# Antibody substitutions against a two-component response regulator

The target is a two-component system response regulator from the Terrabacteria group, possibly a single domain of it.

Target sequence: MNDPTRGLVHVALVDDHRLFREGLATLLSTVPTMRVVAHAARPSDVLDSPEARAIDVLLLDVELDGPPARTTIAALRRTHPAIAVVILTMHRDAVLQRSLLEAGARDFLTKDTPFQELCARIAAAADPRSSPPSLRSAPPGAARTTLSPREQEVLRLVAAALTNTEIAAELHIAPGTAKRHVFNIFRKLDVSSRIAAVDSARRLGILR

Starting antibody Fv, numbered sequentially along each chain: VH: EVTLKESGPALVKPTQTLTLTCTFSGFSSSTIIQELGWIRQPPGKALEWLANIFLNDDKVYNPSLKNRLTISKDTSKNQVVLTMTNMDPVDTATYYCARYEFLLLDVWGQGTMVTVSS VL: DIQMTQSPSSLSASVGDRVTITCLASEDINILLAWYQQKPGKAPKLLIYAASNLQSGVPSRFSGSGSGTDYTLTISSLQPEDFATYYCQQQRKLPETFGGGTKVEIK

The predicted pose of the binder on its target:
Amino acid sequence: MNDPTRGLVHVALVDDHRLFREGLATLLSTVPTMRVVAHAARPSDVLDSPEARAIDVLLLDVELDGPPARTTIAALRRTHPAIAVVILTMHRDAVLQRSLLEAGARDFLTKDTPFQELCARIAAAADPRSSPPSLRSAPPGAARTTLSPREQEVLRLVAAALTNTEIAAELHIAPGTAKRHVFNIFRKLDVSSRIAAVDSARRLGILR
Amino acid sequence: EVTLKESGPALVKPTQTLTLTCTFSGFSSSTIIQELGWIRQPPGKALEWLANIFLNDDKVYNPSLKNRLTISKDTSKNQVVLTMTNMDPVDTATYYCARYEFLLLDVWGQGTMVTVSS
Amino acid sequence: DIQMTQSPSSLSASVGDRVTITCLASEDINILLAWYQQKPGKAPKLLIYAASNLQSGVPSRFSGSGSGTDYTLTISSLQPEDFATYYCQQQRKLPETFGGGTKVEIK
């Protein structure tokens, strides 16, 4: 795919880890079939500008401070529906992957993806004829396999409005252990509050 | 802070090979040049892209001139070299080197005028 | 290759005039268009990128607009230093091609 008469894939990158963001933007700039349009720490710094319309593929990190990645994807589907969103995240998480693909992400990759494969997946995402690879194949049980049995127990107690201390007492564990389980659940569900965690878990079929 | 300067012959005879050098300077440890290119402009005419070289040594050429152009770099000298074979009077132009930073073709050399005549 | 047709090829204007230059692409370039100013004996200077974004240090009297195949550079109130030749460039496909230029002359 090095024919200079072919269209360039225009890529943007949103990631708040400066060295990773700048390094990846530099590497992508060495690919003759691609051109980096912009890179920034926050989605608004890329998406609120007029140049956002030129983006074919947005590489979006999910470990950002601020709104959850689902919110960014939903806004993009309204304002820039032609942008293909590819999630690029530190850890693979089946619950998160299903959630973001259902929100409209085109693909979901980890940051340890080999560079050649990343470039191939960016190119595939830019092709409107490509099928979204995992939205149609996501099983209902994927969310359950991501949360441990203990984490599911803790989440049920969060939904019952127990404090971390009360959870610890109920499960006969240390309060610090209960706090760590709650933190891990929030990270896995990509939420920042107990109410949001319960709502997310119900949407994903983890809770009734 | 990045500067570019072209050097080479002002006069070339038809059929000869033109060699142009772009020397770049003014870098800091935080400044990386991802893509450098050559663009020419015949007197009174539009700009024409010739070739780009990338940080990883990949290269792309204007298809209309591909068989006549070679671009290379020497990182030890901070130089990019363009060679163009079989020069013709229609190749008379000012030749620029320039740097892309993402979408921005924002740093240009001063240009060097090359006249091709007997 | 994408052809870029600029019009007019030249125009005469007075200081203070509003000047409009158009660039027509032979196919959709999706706002991937830059504008350059070139003065005699000098290299081109980037003014506008991605059709409408003003490069740092460029006066706000310069603006760009357009989409698809049709693009416009506007100088809202022409200044003496704006007498120059202006070029568009598409950045959608290689070879990245330039318009033929518009020379803005003093009336």
């Amino acid at each position: 795919m090095n024919d200079p008469t072919r269209g360039l894939v225009h890529v943007a990158l949103v990631d708040d880890h400066r060295l990773f963001r700048e390094g990846l933007a530099t590497l992508l700039s060495t690919v003759p079939t691609m051109r980096v349009v912009a890179h920034a720490a926050r989605p608004s710094d890329v998406l609120d500008s007029p140049e956002a319309r030129a983006i074919d593929v947005l590489l979006l990190d999910v470990e950002l401070d601020g709104p959850p990645a689902r919110t960014t994807i939903a806004a993009l589907r309204r304002t820039h529906p032609a942008i293909a969103v590819v999630i690029l995240t530190m850890h693979r998480d089946a619950v998160l992957q299903r959630s973001l693909l259902e929100a409209g992400a085109r693909d979901f990759l980890t940051k340890d993806t080999p560079f050649q494969e990343l470039c191939a997946r960016i190119a595939a995402a830019a092709d409107p004829r490509s099928s979204p690879p995992s939205l149609r194949s996501a099983p209902p049980g994927a969310a359950r396999t991501t949360l441990s049995p203990r984490e599911q127990e803790v989440l049920r107690l969060v939904a019952a409005a127990l404090t971390n201390t009360e959870i610890a007492a109920e499960l006969h564990i240390a309060p610090g252990t209960a706090k760590r389980h709650v933190f891990n659940i929030f990270r896995k569900l990509d939420v920042s509050s107990r109410i949001a965690a319960v709502d997310s878990a119900r949407r994903l079929g983890i809770l009734r | 802070e990045v500067t570019l300067k072209e050097s080479g012959p002002a006069l070339v005879k038809p059929t000869q090979t033109l060699t142009l050098t772009c020397t770049f300077s003014g870098f800091s440890s935080s400044t990386i040049i991802q893509e450098l290119g050559w663009i020419r402009q015949p007197p009174g005419k539009a700009l024409e892209w010739l070739a780009n070289i990338f940080l990883n040594d990949d290269k792309v050429y204007n298809p209309s001139l591909k068989n006549r152009l070679t671009i290379s770099k020497d990182t030890s000298k901070n130089q990019v070299v363009l060679t163009m074979t079989n020069m013709d009077p229609v190749d008379t132009a000012t030749y620029y080197c320039a740097r892309y930073e993402f979408l921005l073709l924002d740093v240009w050399g001063q240009g060097t005028m090359v006249t091709v005549s007997s | 290759d994408i052809q870029m047709t600029q019009s007019p090829s030249s125009l005469s204007a007075s200081v203070g005039d509003r000047v409009t230059i158009t660039c027509l692409a032979s196919e959709d370039i999706n706002i991937l268009l830059a504008w350059y100013q070139q003065k005699p004996g000098k290299a081109p200077k980037l003014l506008i990128y991605a059709a409408s974004n003003l490069q740092s240090g460029v006066p706000s009297r310069f603006s760009g607009s357009g989409s698809g195949t049709d693009y416009t550079l506007t100088i809202s109130s022409l200044q003496p230093e704006d007498f120059a030749t202006y070029y568009c460039q598409q950045q959608r496909k290689l070879p990245e091609t330039f318009g033929g230029g518009t020379k803005v002359e003093i009336k």

All structures and binding changes here are computed predictions for each variant, not measurements.

## The surface around target L8, P32 and E51

Problem: How does light L94E, in CDR-L3, compare with the starting design?

Solution: The predicted effect is strongly negative. Light L94 rests against target L8, a hydrophobic pairing, whereas the glutamate candidate cannot be placed reliably on the target. A charged carboxylate is probably a poor partner for that leucine. The starting design remains the current lead.

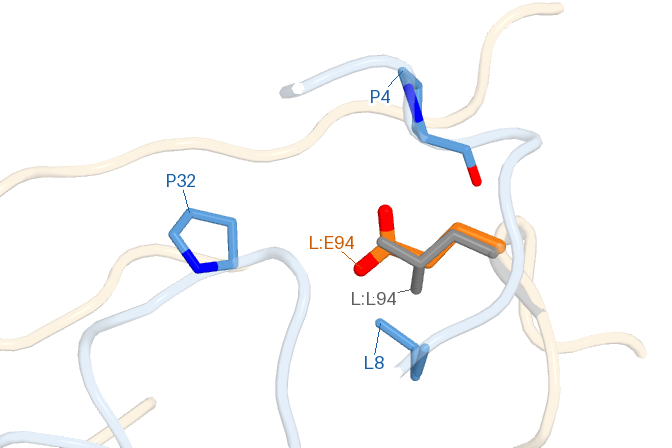
Light L94E near target P4, L8 and P32, with the old side chain gray, the new one orange and target residues blue. These views use one predicted model apiece and draw its polar contacts as dashes; some don't hold up in repeat predictions, and the text doesn't count them.

Problem: What follows from heavy F54Y, in CDR-H2?

Solution: The modelled interaction gets stronger, and this candidate becomes the current lead. Both rings lie against target T30 and P32, where a helix gives way to a loop. Tyrosine keeps the aromatic surface and adds a hydroxyl, but no new hydrogen bond appears, so the contacts do not explain the gain.

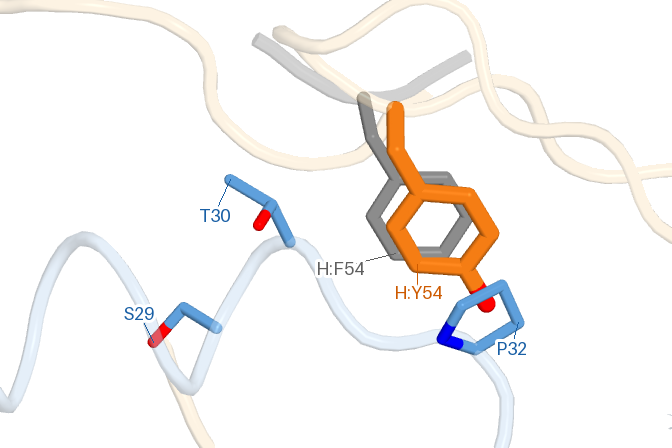
Heavy F54Y beside target S29, T30 and P32.

Problem: How does the design respond to light I31D, in CDR-L1?

Solution: It is predicted to bind far more weakly, so isoleucine stays. Light I31 covers target E51, R53 and A54 on a helix, and with aspartate no dependable complex emerges. The substitution removes hydrophobic surface and may bring a negative charge too close to target E51.

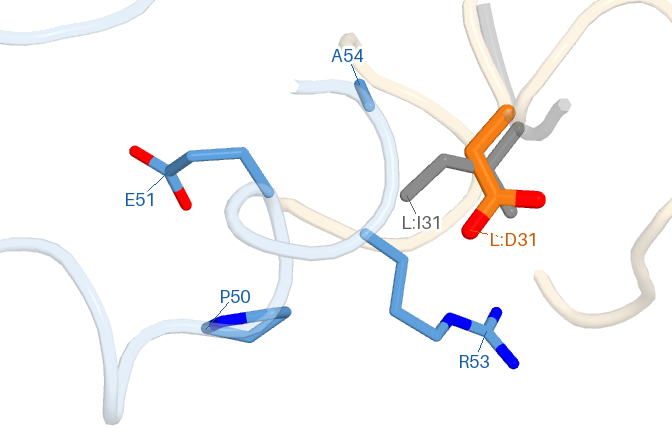
Light I31D with target P50, E51, R53 and A54.

## Heavy-chain positions near target R35

Problem: What does heavy N52D do in CDR-H2?

Solution: It is predicted to impair binding severely and is not kept. Heavy N52 only grazes target R35. Aspartate might seem a natural partner for arginine, yet the candidate's placement becomes uncertain. Target R35 already forms salt bridges with heavy E35 and light E96, so another acid may crowd like charges together.

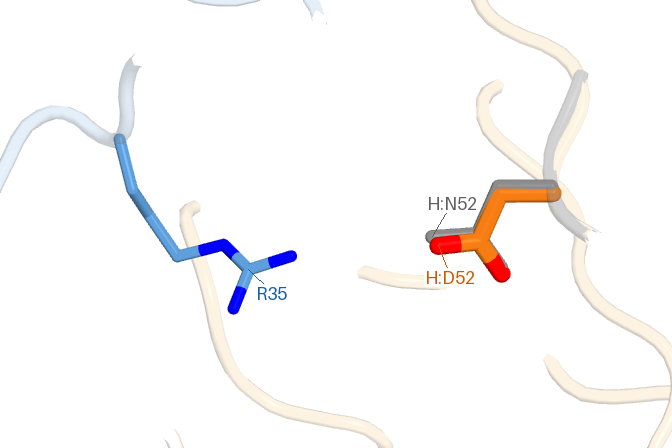
Heavy N52D next to target R35.

Problem: What is the effect of heavy Y100K, in CDR-H3?

Solution: The modelled interaction gets much weaker, and the current lead stands. Heavy Y100 lies against target R35, as aromatic rings often do with arginine. The lysine candidate has no trustworthy bound structure, plausibly because it trades that ring for a positive charge that repels the arginine.

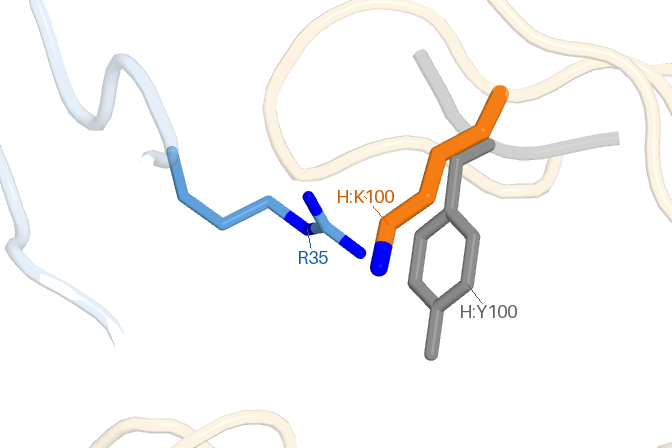
Heavy Y100K beside target R35.

Problem: How does heavy L103Y, also in CDR-H3, fare?

Solution: This candidate is expected to be a stronger binder and becomes the current lead. Like leucine, tyrosine contacts target R35 and V37, and it adds a hydrogen bond to target E51, while light A50 loses touch with that glutamate. Either the broader ring or the new bond could account for the gain.

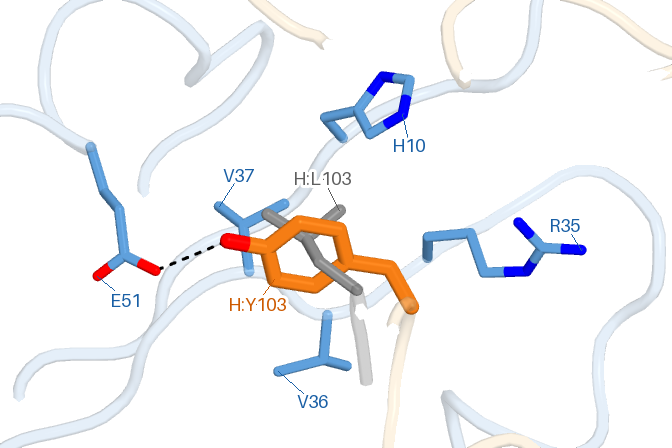
Heavy L103Y among target H10, R35, V37 and E51.

Problem: What happens with heavy N52W?

Solution: The predicted effect is sharply negative, so asparagine is retained. Its glancing contact with target R35 gives way to a complex that cannot be modelled with confidence. Tryptophan may simply be too bulky. Taken with the aspartate result, this suggests a position that suits a small, neutral side chain.

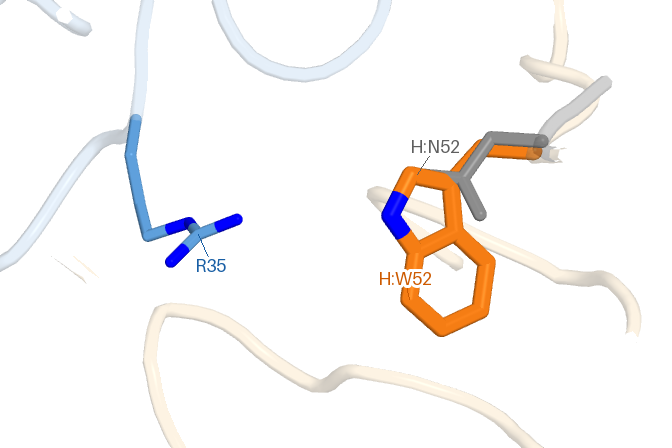
Heavy N52W next to target R35.

## The target strands at H10, V36 and H39

Problem: How does light L32G, in CDR-L1, compare with the current lead?

Solution: It is expected to be a much weaker binder and is set aside. Light L32 spans target H10 on a strand and A54 on a helix, while the glycine candidate finds no reliable fit. Removing the side chain probably leaves a gap and may also loosen the loop.

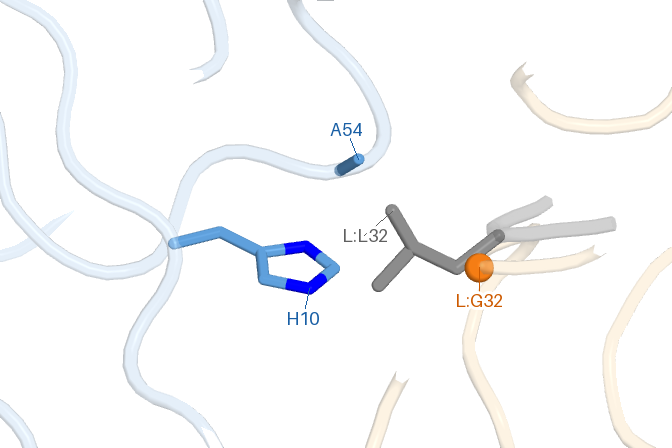
Light L32G with target H10 and A54.

Problem: What comes of heavy Y103F?

Solution: The predicted effect is about neutral, and the current lead keeps tyrosine. Phenylalanine still contacts target R35 and V37 but cannot hydrogen bond to target E51. Elsewhere, light A50 regains its contact with that glutamate, and light R92 loses its hydrogen bond to target H10. The ring, more than the hydroxyl, therefore seems to explain the advantage over leucine.

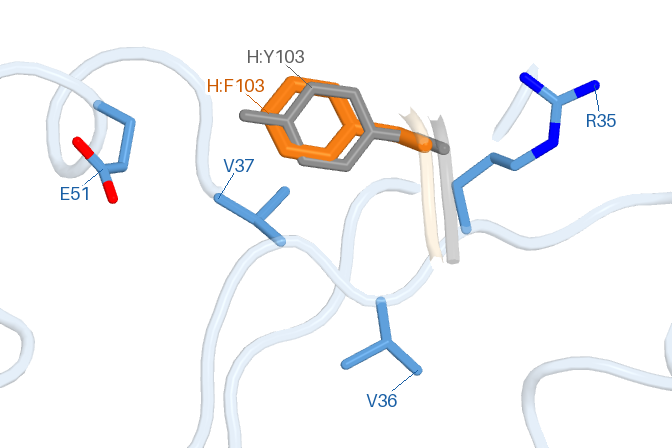
Heavy Y103F near target R35, V36, V37 and E51.

Problem: What does heavy F102I change in CDR-H3?

Solution: The candidate is predicted to bind much more weakly, so phenylalanine stays. Its ring reaches target A25 on a helix and V36 and H39 on strands. With isoleucine, the bound arrangement is uncertain. Hydrophobicity alone appears insufficient, perhaps because a shorter, branched side chain cannot span this patch.

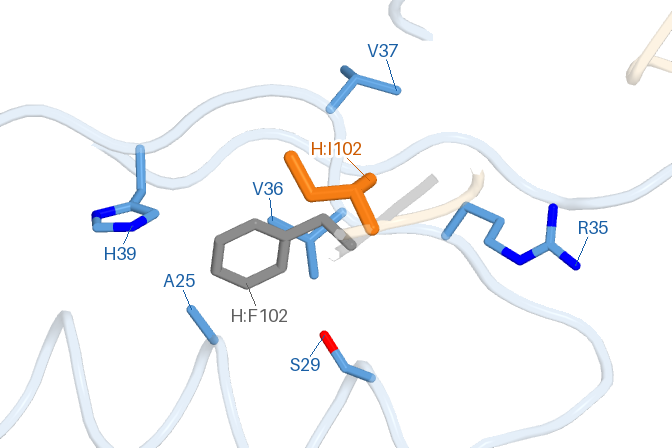
Heavy F102I among target A25, S29, V36 and H39.

## The rim at target L8, T30 and D56

Problem: How does light L94P affect the design?

Solution: The modelled interaction gets far weaker, leaving the current lead unchanged. Leucine contacts target L8, but the proline candidate yields no credible placement. Proline is nonpolar, yet it is compact and restricts the backbone. Since glutamate also fares poorly, the position probably needs both leucine's reach and its hydrophobicity.

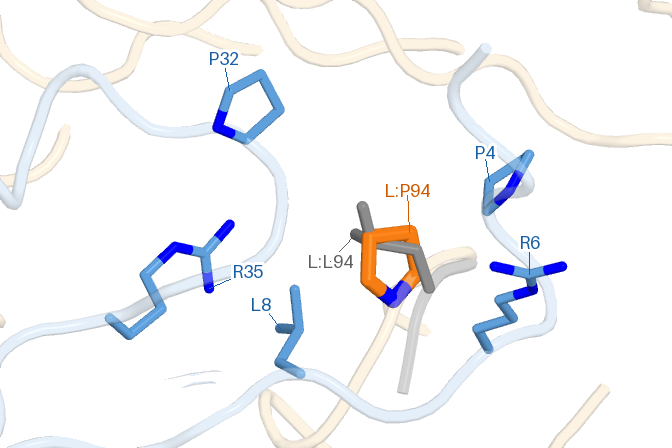
Light L94P near target P4, L8, P32 and R35.

Problem: What results from light R92Y, in CDR-L3?

Solution: It is predicted to impair binding greatly and is dropped. Light R92 hydrogen bonds to the backbone of target L8 through both its main chain and its side chain. It also hydrogen bonds to target H10 and forms a salt bridge with target D56. Tyrosine gives no dependable complex, possibly because a rigid, neutral ring suits this site less than a flexible, positive side chain.

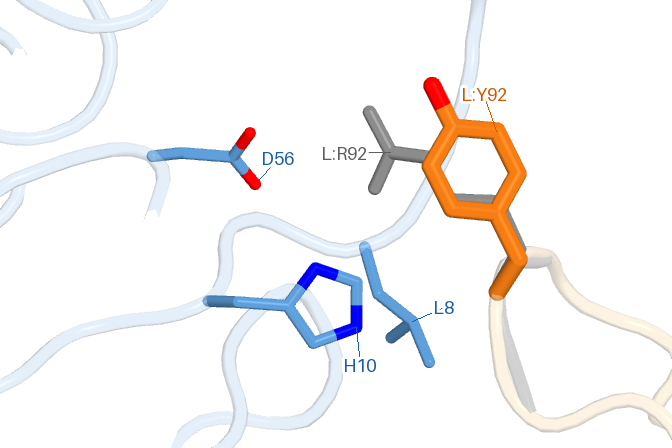
Light R92Y with target L8, H10 and D56.

Problem: Where does light N30K, in CDR-L1, leave the design?

Solution: It is predicted to bind more tightly and becomes the current lead. Asparagine's hydrogen bond to the backbone of target R53 is replaced by a salt bridge from lysine to target D56. Light R92 also loses its hydrogen bond to target H10. The new charge pair apparently outweighs these losses.

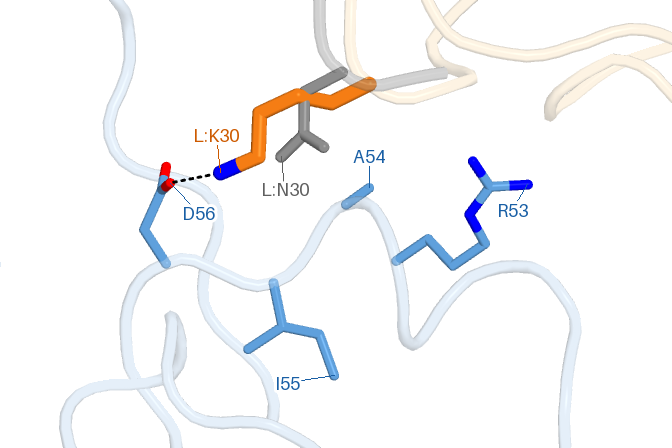
Light N30K beside target R53, A54 and D56.

Problem: What is the combined effect of heavy N56H + light R92K?

Solution: The pair is predicted to improve binding, and both substitutions enter the current lead. In CDR-H2, heavy H56 still lies against target T30 but lacks asparagine's hydrogen bond to its backbone. Light K92 only brushes target L8 and H10, giving up arginine's bonds to target L8 and D56. The backbone of light Q91 also loses its hydrogen bond to target H10. These losses do not explain the gain, and neither substitution can be credited alone.

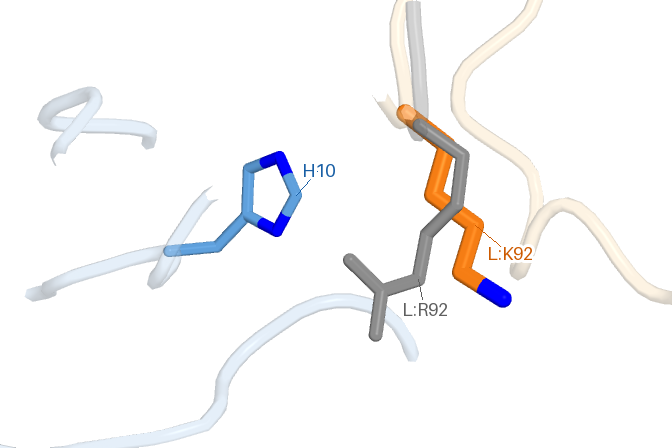
Light R92K next to target H10.

## The interface as a whole

The best design overall carries heavy F54Y + N56H + L103Y and light N30K + R92K. It is expected to be a far stronger binder than the starting design, and its interface is modelled with confidence.

Final design: VH: EVTLKESGPALVKPTQTLTLTCTFSGFSSSTIIQELGWIRQPPGKALEWLANIYLHDDKVYNPSLKNRLTISKDTSKNQVVLTMTNMDPVDTATYYCARYEFYLLDVWGQGTMVTVSS VL: DIQMTQSPSSLSASVGDRVTITCLASEDIKILLAWYQQKPGKAPKLLIYAASNLQSGVPSRFSGSGSGTDYTLTISSLQPEDFATYYCQQQKKLPETFGGGTKVEIK

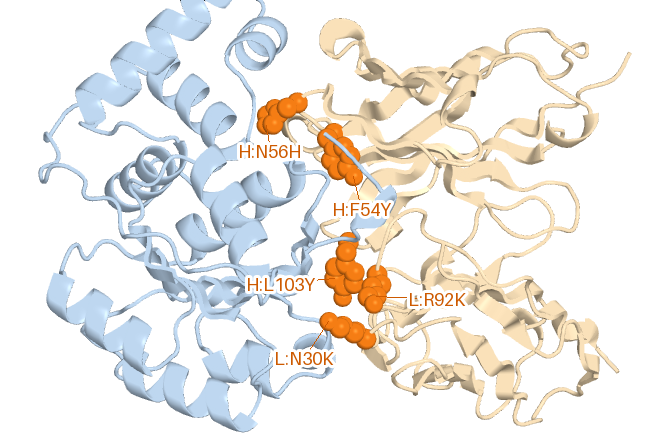
The final complex, with the target pale blue, the binder pale orange and side chains that differ from the start as orange spheres.

On the heavy chain, the predictions favor aromatic rings: Y100 against target R35, F102 across target A25, V36 and H39, and tyrosine or phenylalanine at 103 over target R35 and V37. Tyrosine is preferred to phenylalanine at heavy 54, beside target T30 and P32. Heavy E35 and light E96 form salt bridges with target R35 in both the starting and final designs, although no candidate tests them.

On the light chain, they favor hydrophobic side chains: I31 against target R53 and A54, L32 against target H10 and A54, and L94 against target L8. Lysine at light 30 complements target D56. Light 92 appears to suit a flexible, positive residue, with lysine supported only alongside heavy H56 and light K30.

The predictions argue against acids at light 31 or 94, glycine at light 32, proline at light 94, tyrosine at light 92, lysine at heavy 100 and isoleucine at heavy 102. They also favor keeping the small, neutral asparagine at heavy 52 over an acid or a bulky ring, even though it hardly meets the target.